Fitting a minibinder to the helices of a TetR-type protein

A surface that mixes oily side chains with charged ones poses a chemical problem: a binder has to cover the nonpolar parts without leaving polar groups cut off from both water and a partner. The largely helical site on this target, an HTH tetR-type domain-containing protein, is such a surface. All structures and binding changes described here were computed, not observed in an experiment.

The target sequence: MGALRTPREKWVEAGLRALAEGGVEAVRVEALAKALGVTKGGFYGYFADRGALLTEMLDAWERESIDDVLERIEQEGTDPRDLDELARQFTFSLDHLIPIDLAVRDWARRDQAVAERLRRVDNRRMQLLRDAISTFCSDPDEVEARSLLAICAAIGSHFLAADHPGRTRAEVIAHAGVILSRPPGDAGR

The starting 63-residue minibinder: SFAEAYKKFMREIPGDSRGLDERLIELVREWIEENPDGNYSRAEKMLMLWILFMAALAEIAKQ

Modelled complex:
Amino acid sequence: MGALRTPREKWVEAGLRALAEGGVEAVRVEALAKALGVTKGGFYGYFADRGALLTEMLDAWERESIDDVLERIEQEGTDPRDLDELARQFTFSLDHLIPIDLAVRDWARRDQAVAERLRRVDNRRMQLLRDAISTFCSDPDEVEARSLLAICAAIGSHFLAADHPGRTRAEVIAHAGVILSRPPGDAGR
Amino acid sequence: SFAEAYKKFMREIPGDSRGLDERLIELVREWIEENPDGNYSRAEKMLMLWILFMAALAEIAKQ
Repeated sequence: MGALRTPREKWVEAGLRALAEGGVEAVRVEALAKALGVTKGGFYGYFADRGALLTEMLDAWERESIDDVLERIEQEGTDPRDLDELARQFTFSLDHLIPIDLAVRDWARRDQAVAERLRRVDNRRMQLLRDAISTFCSDPDEVEARSLLAICAAIGSHFLAADHPGRTRAEVIAHAGVILSRPPGDAGR
Repeated sequence: SFAEAYKKFMREIPGDSRGLDERLIELVREWIEENPDGNYSRAEKMLMLWILFMAALAEIAKQ
């Protein structure tokens, strides 16, 4: 989106950046005001308190996780000449989202309302994956397992510190993608 | 259908998965070119999403 960001949206964006970099404890009104080059009083013009900001940050994370993805796919008139740009934008958006998502998952360990919101978002993610994988995989137990493994690969690759002898992490992830993408029923062939 | 083309393509992929993201995106491009009106079923859109997702994970892991 090339539109100007409102001051309210700038606060939410700064909060998400702080969350991604330092967790929920790093989201502090005075620190955000300093990062934005404004006063703490400006914050209270837009938000009643820190909790109100945190709520809007979670709303933004949820939109970026699900609704924005759906909007990109549902857009009419996708031009094949623009597909490389679409793929690049999708990669950029996911790369931006991942540190926020990891921070929300850590926050959820200590906050039940956040955990409930995360459960709803992950349920929607699982449903998108089921819908996608069922186009080439008909066994619902296998669709479920592949969906779980796809999410686990996306998240777990940021926590697993193992080396991969003779391989880069990127090569291993790419091969996992082949495994998860291959239609069943080729056994013995 | 796009799902049948996808399944055929994936059955023929060798064990070496290098460049899979690029090859899958090319498959999407060929499908779009064969369907210039841009009126894709939900199933086709979901399969495109899957391809974009796996390509993105591989690309991000290069960093």

The binder's third helix supplied much of the starting interface, assisted by the other two. Each variant was compared with the template, meaning the best design so far, and its mutations were carried forward only if it became the new template. Mutations always refer to the binder.

The predicted effect of p.Ser17Ala with p.Met46Arg on binding, judged against the template, was neutral. On helix 3, Arg46 added a salt bridge to target Asp131 and reached target Leu128, while loop residue 17 lost target His175. Binder Lys45 also lost its salt bridge, so gains and losses may have cancelled.

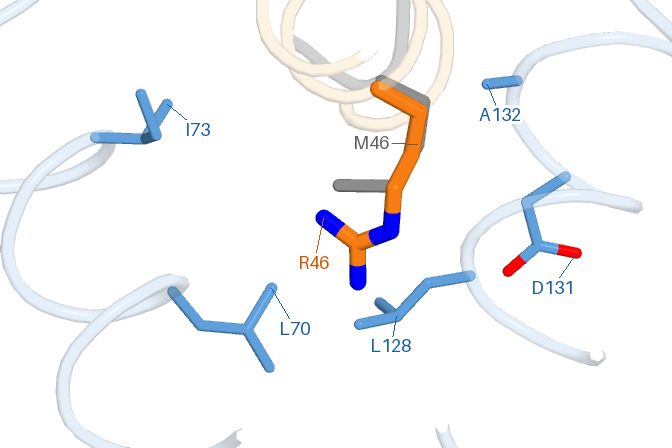
The p.Met46Arg site, with the old side chain gray, the new one orange, and target residues including Leu128, Asp131 and Ala132 blue. Dashes in these pictures mark polar contacts in a single prediction; the description keeps to bonds found in a majority of the models.

The bottom line on p.Tyr6Trp with p.Ala56Leu was far poorer predicted binding. On helix 1, Tyr6 had rested against target Phe136 and hydrogen-bonded to the backbone of target Ser181; tryptophan did neither. On helix 3, Leu56 kept target Thr91 but lost Phe90. The missing hydroxyl, crowding at position 56, or both could have been responsible.

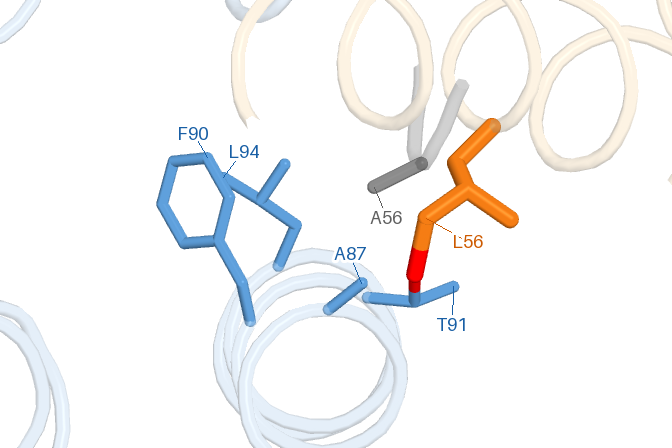
The p.Ala56Leu mutation beside target Ala87, Phe90, Thr91 and Leu94.

Computed against the template, p.Ile32Met with p.Met54Ile came out positive for binding. On helix 2, Ile32 had touched only target Pro80, whereas the longer, flexible methionine also reached Thr78, Asp79 and Leu83. On helix 3, Ile54 settled against target Gly177, which Met54 had only grazed. Either change may have improved the fit, and the pair entered the template.

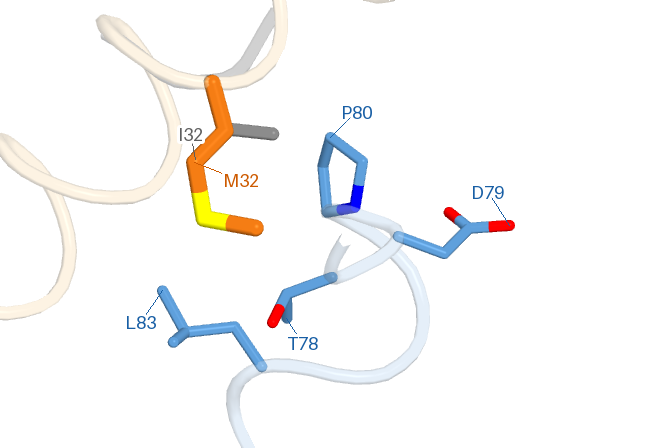
The p.Ile32Met mutation with target Thr78, Asp79, Pro80 and Leu83.

In modelled binding, p.Arg11Leu with p.Leu20Trp versus the template was a tie. On helix 2, Trp20 extended beyond target Val178 to Gly177 and Ala174, hydrogen-bonding to the latter's backbone. Position 11 exchanged a hydrogen bond to the backbone of target Pro184 for contact with Pro183, perhaps offsetting any gain.

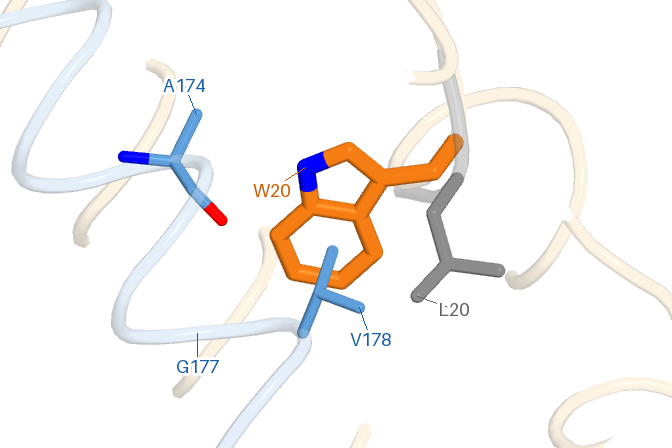
The p.Leu20Trp mutation near target Ala174, Gly177 and Val178.

The variant carrying p.Met32Ile and p.Ile60Gln showed poorer predicted binding. Position 32 shrank back to target Pro80 alone. Late in helix 3, Gln60 gave up contacts with target Thr91, Leu94, Asp95 and Ile98 for a hydrogen bond to His158. Burying an amide costs it favorable interactions with water, so that bond may have been a poor substitute for nonpolar packing.

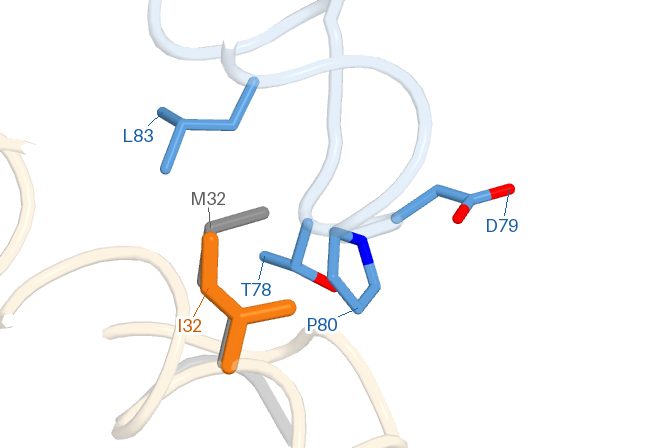
The p.Met32Ile mutation beside target Thr78, Asp79, Pro80 and Leu83.

In silico, p.Met32Ile with p.Ala43Glu was not expected to alter affinity. Ile32 again touched only target Pro80, while Glu43 on helix 3 leaned on target Thr135, which alanine had hardly reached. Unless glutamate compensated, methionine was dispensable, pointing tentatively to Gln60 for the preceding loss and Ile54 for the earlier gain.

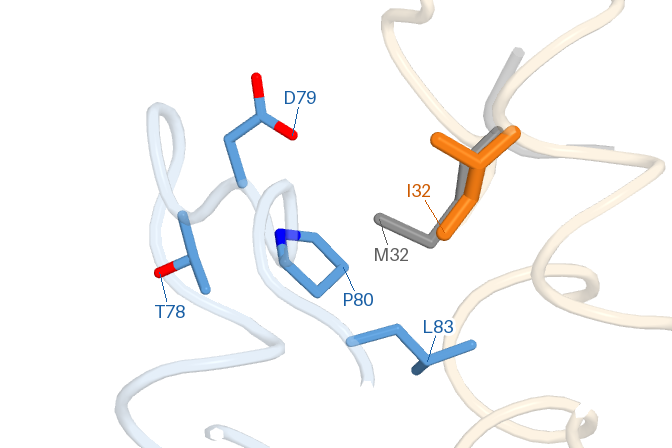
Target Thr78, Asp79, Pro80 and Leu83 around p.Met32Ile.

The computed effect of p.Ala58Ile with p.Glu59Arg on binding was an improvement. Ala58 had only brushed target Ile173 and Ala174, and the larger isoleucine sat firmly against the latter. Its helix 3 neighbor, Arg59, made less contact with target Thr91 than glutamate had. Filling a gap plausibly helped, though the charge reversal might also have suited this acidic stretch of the target. Both mutations joined the template.

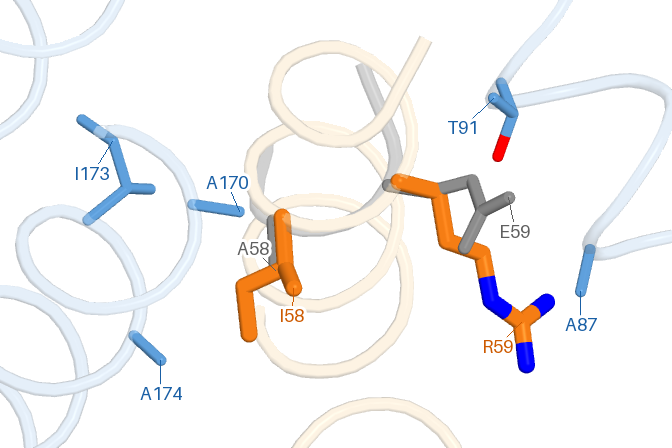
The p.Ala58Ile and p.Glu59Arg mutations with target Ala87, Thr91, Ala170, Ile173 and Ala174.

For p.Tyr6Leu with p.Ala56Asn, the verdict was far poorer predicted binding. Leu6 made no lasting contact, forfeiting tyrosine's hold on target Phe136 and Ser181. Asn56 touched target Arg88 and Thr91 but lost Phe90. These two binder positions had again changed together, so their shares of the loss could not be separated.

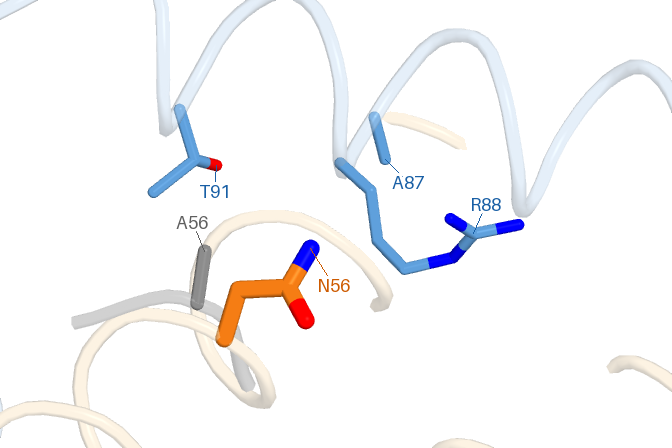
The p.Ala56Asn mutation near target Ala87, Arg88 and Thr91, with the old binder superimposed on the new pose.

Modelled against the template, p.Ala3Glu with p.Ile58Leu came out flat for binding. On helix 1, Glu3 made fuller contact with target Thr135, while Leu58 kept target Ala174 and added Ile173. Position 58 seemed to accept either branched hydrophobic side chain.

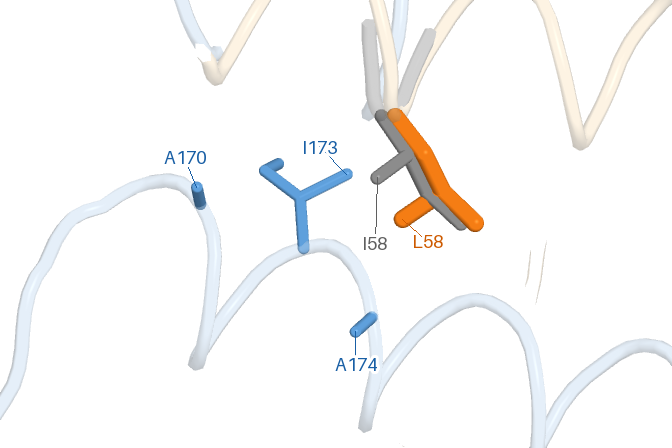
The p.Ile58Leu mutation beside target Ala170, Ile173 and Ala174.

Setting p.Ile25Leu with p.Lys62Arg against the template gave a tie in predicted binding. On helix 2, Leu25 kept target Ala87 but lost Leu83, which binder Arg29 picked up. Arg62, like lysine, only skimmed target Ala170. Both swaps preserved side-chain character, which probably limited their effect.

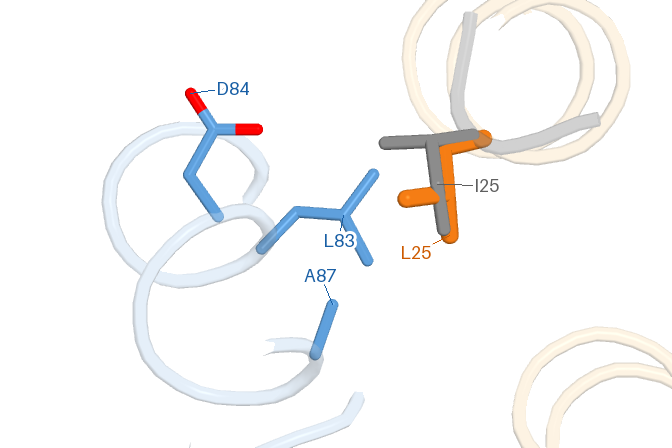
The p.Ile25Leu mutation with target Leu83, Asp84 and Ala87.

The p.Leu20Trp and p.Met32Val variant showed poorer computed binding. Trp20 exchanged target Ala174 for Val178, without the hydrogen bond it had made earlier, and the shorter Val32 lost target Asp79 and Leu83. Tryptophan at 20 and a shorter residue at 32 had each appeared in ties, so the contacts did not single out a cause.

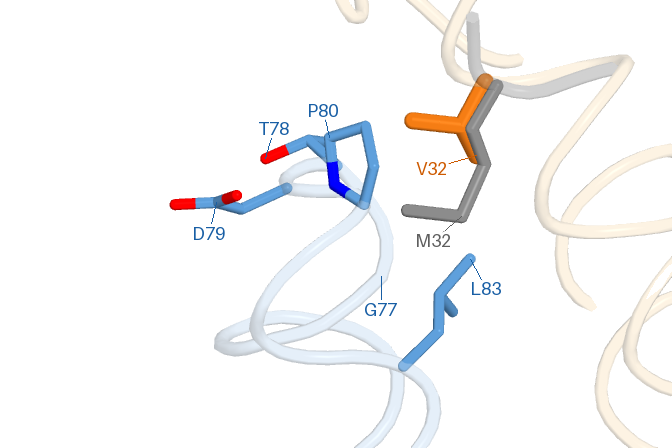
The p.Met32Val mutation among target Gly77, Thr78, Asp79, Pro80 and Leu83.

In silico, p.Pro14Gly with p.Leu20Phe was expected to raise affinity. Loop residue Pro14 had made no stable contact, whereas glycine, with its freer backbone, formed a main-chain hydrogen bond to target Arg182. Position 20 moved from target Ala174 to cover Gly177, Val178 and Ser181. A flat ring may suit the shallow surface that a glycine leaves on a helix, though neither mutation was tested alone. This variant became the template.

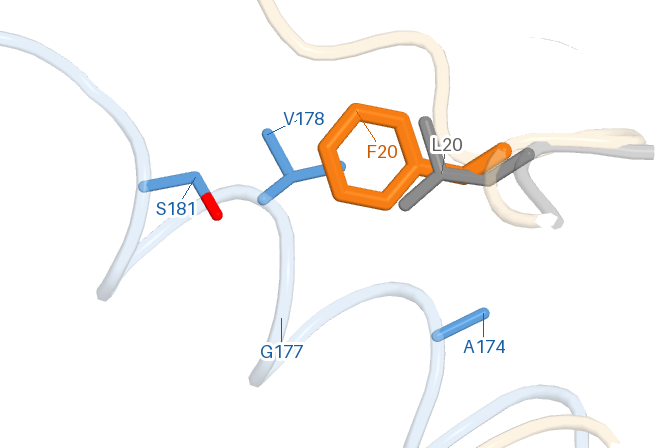
The p.Leu20Phe mutation with target Ala174, Gly177, Val178 and Ser181.

The predicted effect of p.Phe20Lys with p.Ala43His on binding was a reduction. Lys20 kept only target Val178, while His43 gained contact with target Thr135. Replacing a well-seated ring with a charged chain seemed the likelier cause, although histidine could have contributed.

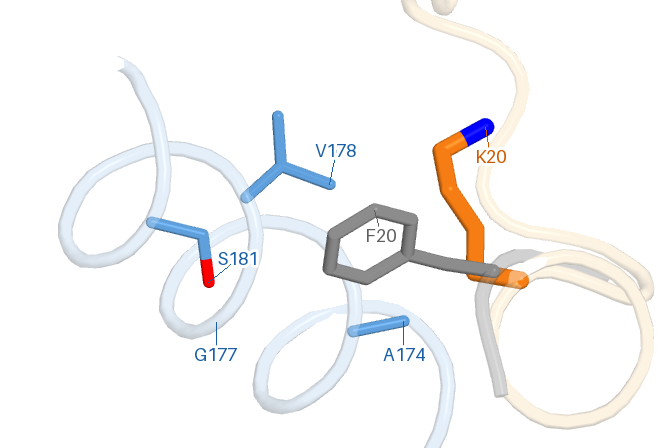
The p.Phe20Lys mutation with target Ala174, Gly177, Val178 and Ser181.

The bottom line on p.Leu47His with p.Arg59Asp was that modelled binding was unaffected. On helix 3, His47 retained leucine's contacts with target Thr135 and Phe136 and added a hydrogen bond to the threonine. Asp59 remained marginal to the interface. Tolerance of this reversal suggested that Ile58 had mattered more than Arg59 in their joint gain.

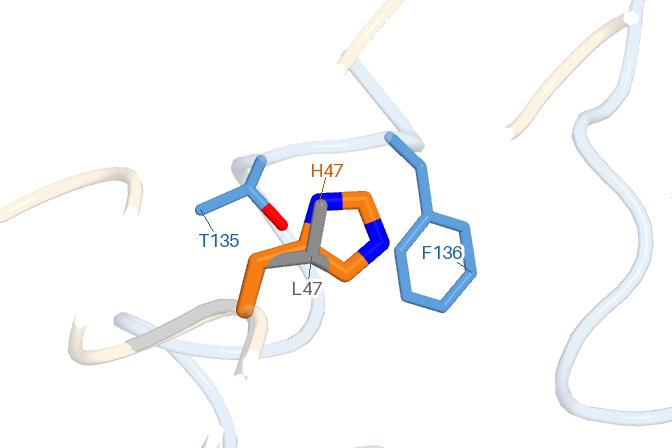
The p.Leu47His mutation beside target Thr135 and Phe136.

Computed against the template, p.Met32Thr with p.Arg42Asn was flat for binding. Thr32 kept target Pro80 but lost Gly77, Thr78 and Leu83, and position 42 lost its salt bridge to target Asp131. Apparently these contacts were not essential, or new ones, such as binder Leu49 against target Leu128, made up for them.

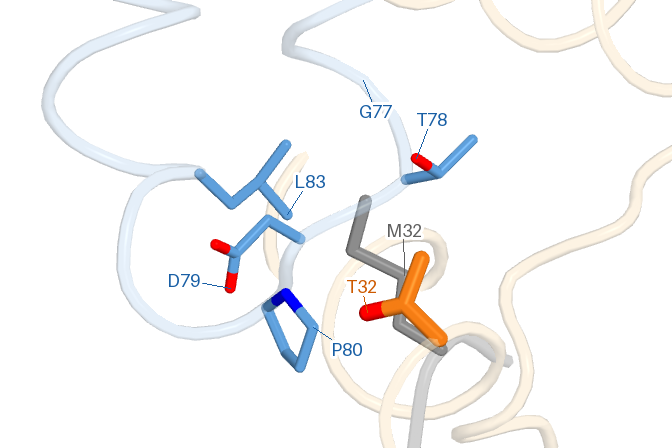
The p.Met32Thr mutation near target Gly77, Thr78, Pro80 and Leu83.

In predicted binding, p.Lys7Leu with p.Ile60Leu drew level with the template. On helix 1, Leu7 kept target Pro183 but lost Phe136. Leu60 preserved the contacts with target Leu94 and Asp95 that glutamine had given up, consistent with a preference for nonpolar side chains there.

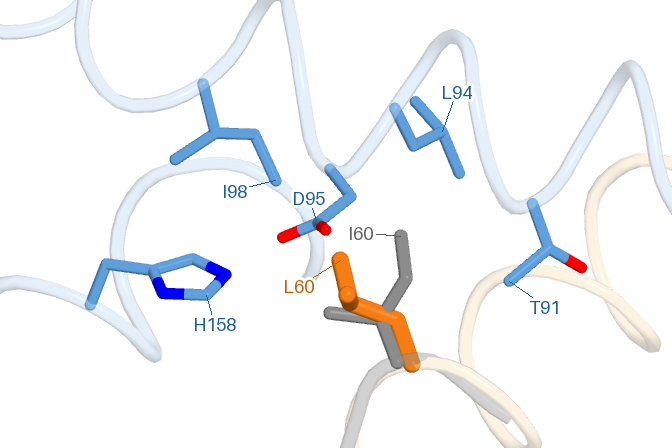
The p.Ile60Leu mutation with target Thr91, Leu94, Asp95, Ile98 and His158.

The best design overall carried p.Pro14Gly, p.Leu20Phe, p.Ile32Met, p.Met54Ile, p.Ala58Ile and p.Glu59Arg. It ranked far above the start in predicted binding, and its interface was modelled with confidence.

Its sequence: SFAEAYKKFMREIGGDSRGFDERLIELVREWMEENPDGNYSRAEKMLMLWILFIAALIRIAKQ

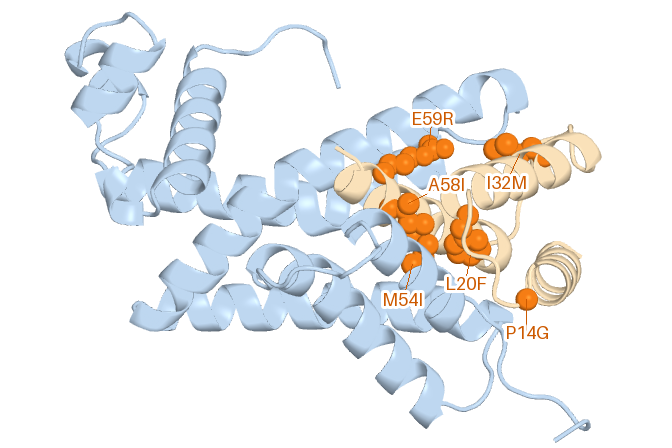
The final complex, with the target pale blue, the binder pale orange, and side chains that differ from the start as orange spheres.

For this target, the predictions favored a binder built around a hydrophobic third helix. Binder Leu49 and Leu52 met target Phe90, while binder Phe53 and Leu57 met target Ala154. Binder Trp50 nestled among target Leu129, Ile133, Phe136 and Leu180 and hydrogen-bonded to Ser181. These binder positions were never varied, so their importance was inferred from contacts alone.

Around that core, the favored binder had phenylalanine at 20 together with glycine at 14, isoleucine at 54, and isoleucine or leucine at 58 and 60. Methionine reached furthest at 32, but isoleucine and threonine appeared there in ties, and no particular charge seemed necessary at 42 or 59. The predictions argued against lysine at 20, glutamine at 60, and tryptophan at 20 paired with valine at 32. Above all, they favored keeping the hydrogen-bonding Tyr6 and the small Ala56, since replacing both together brought the largest predicted losses.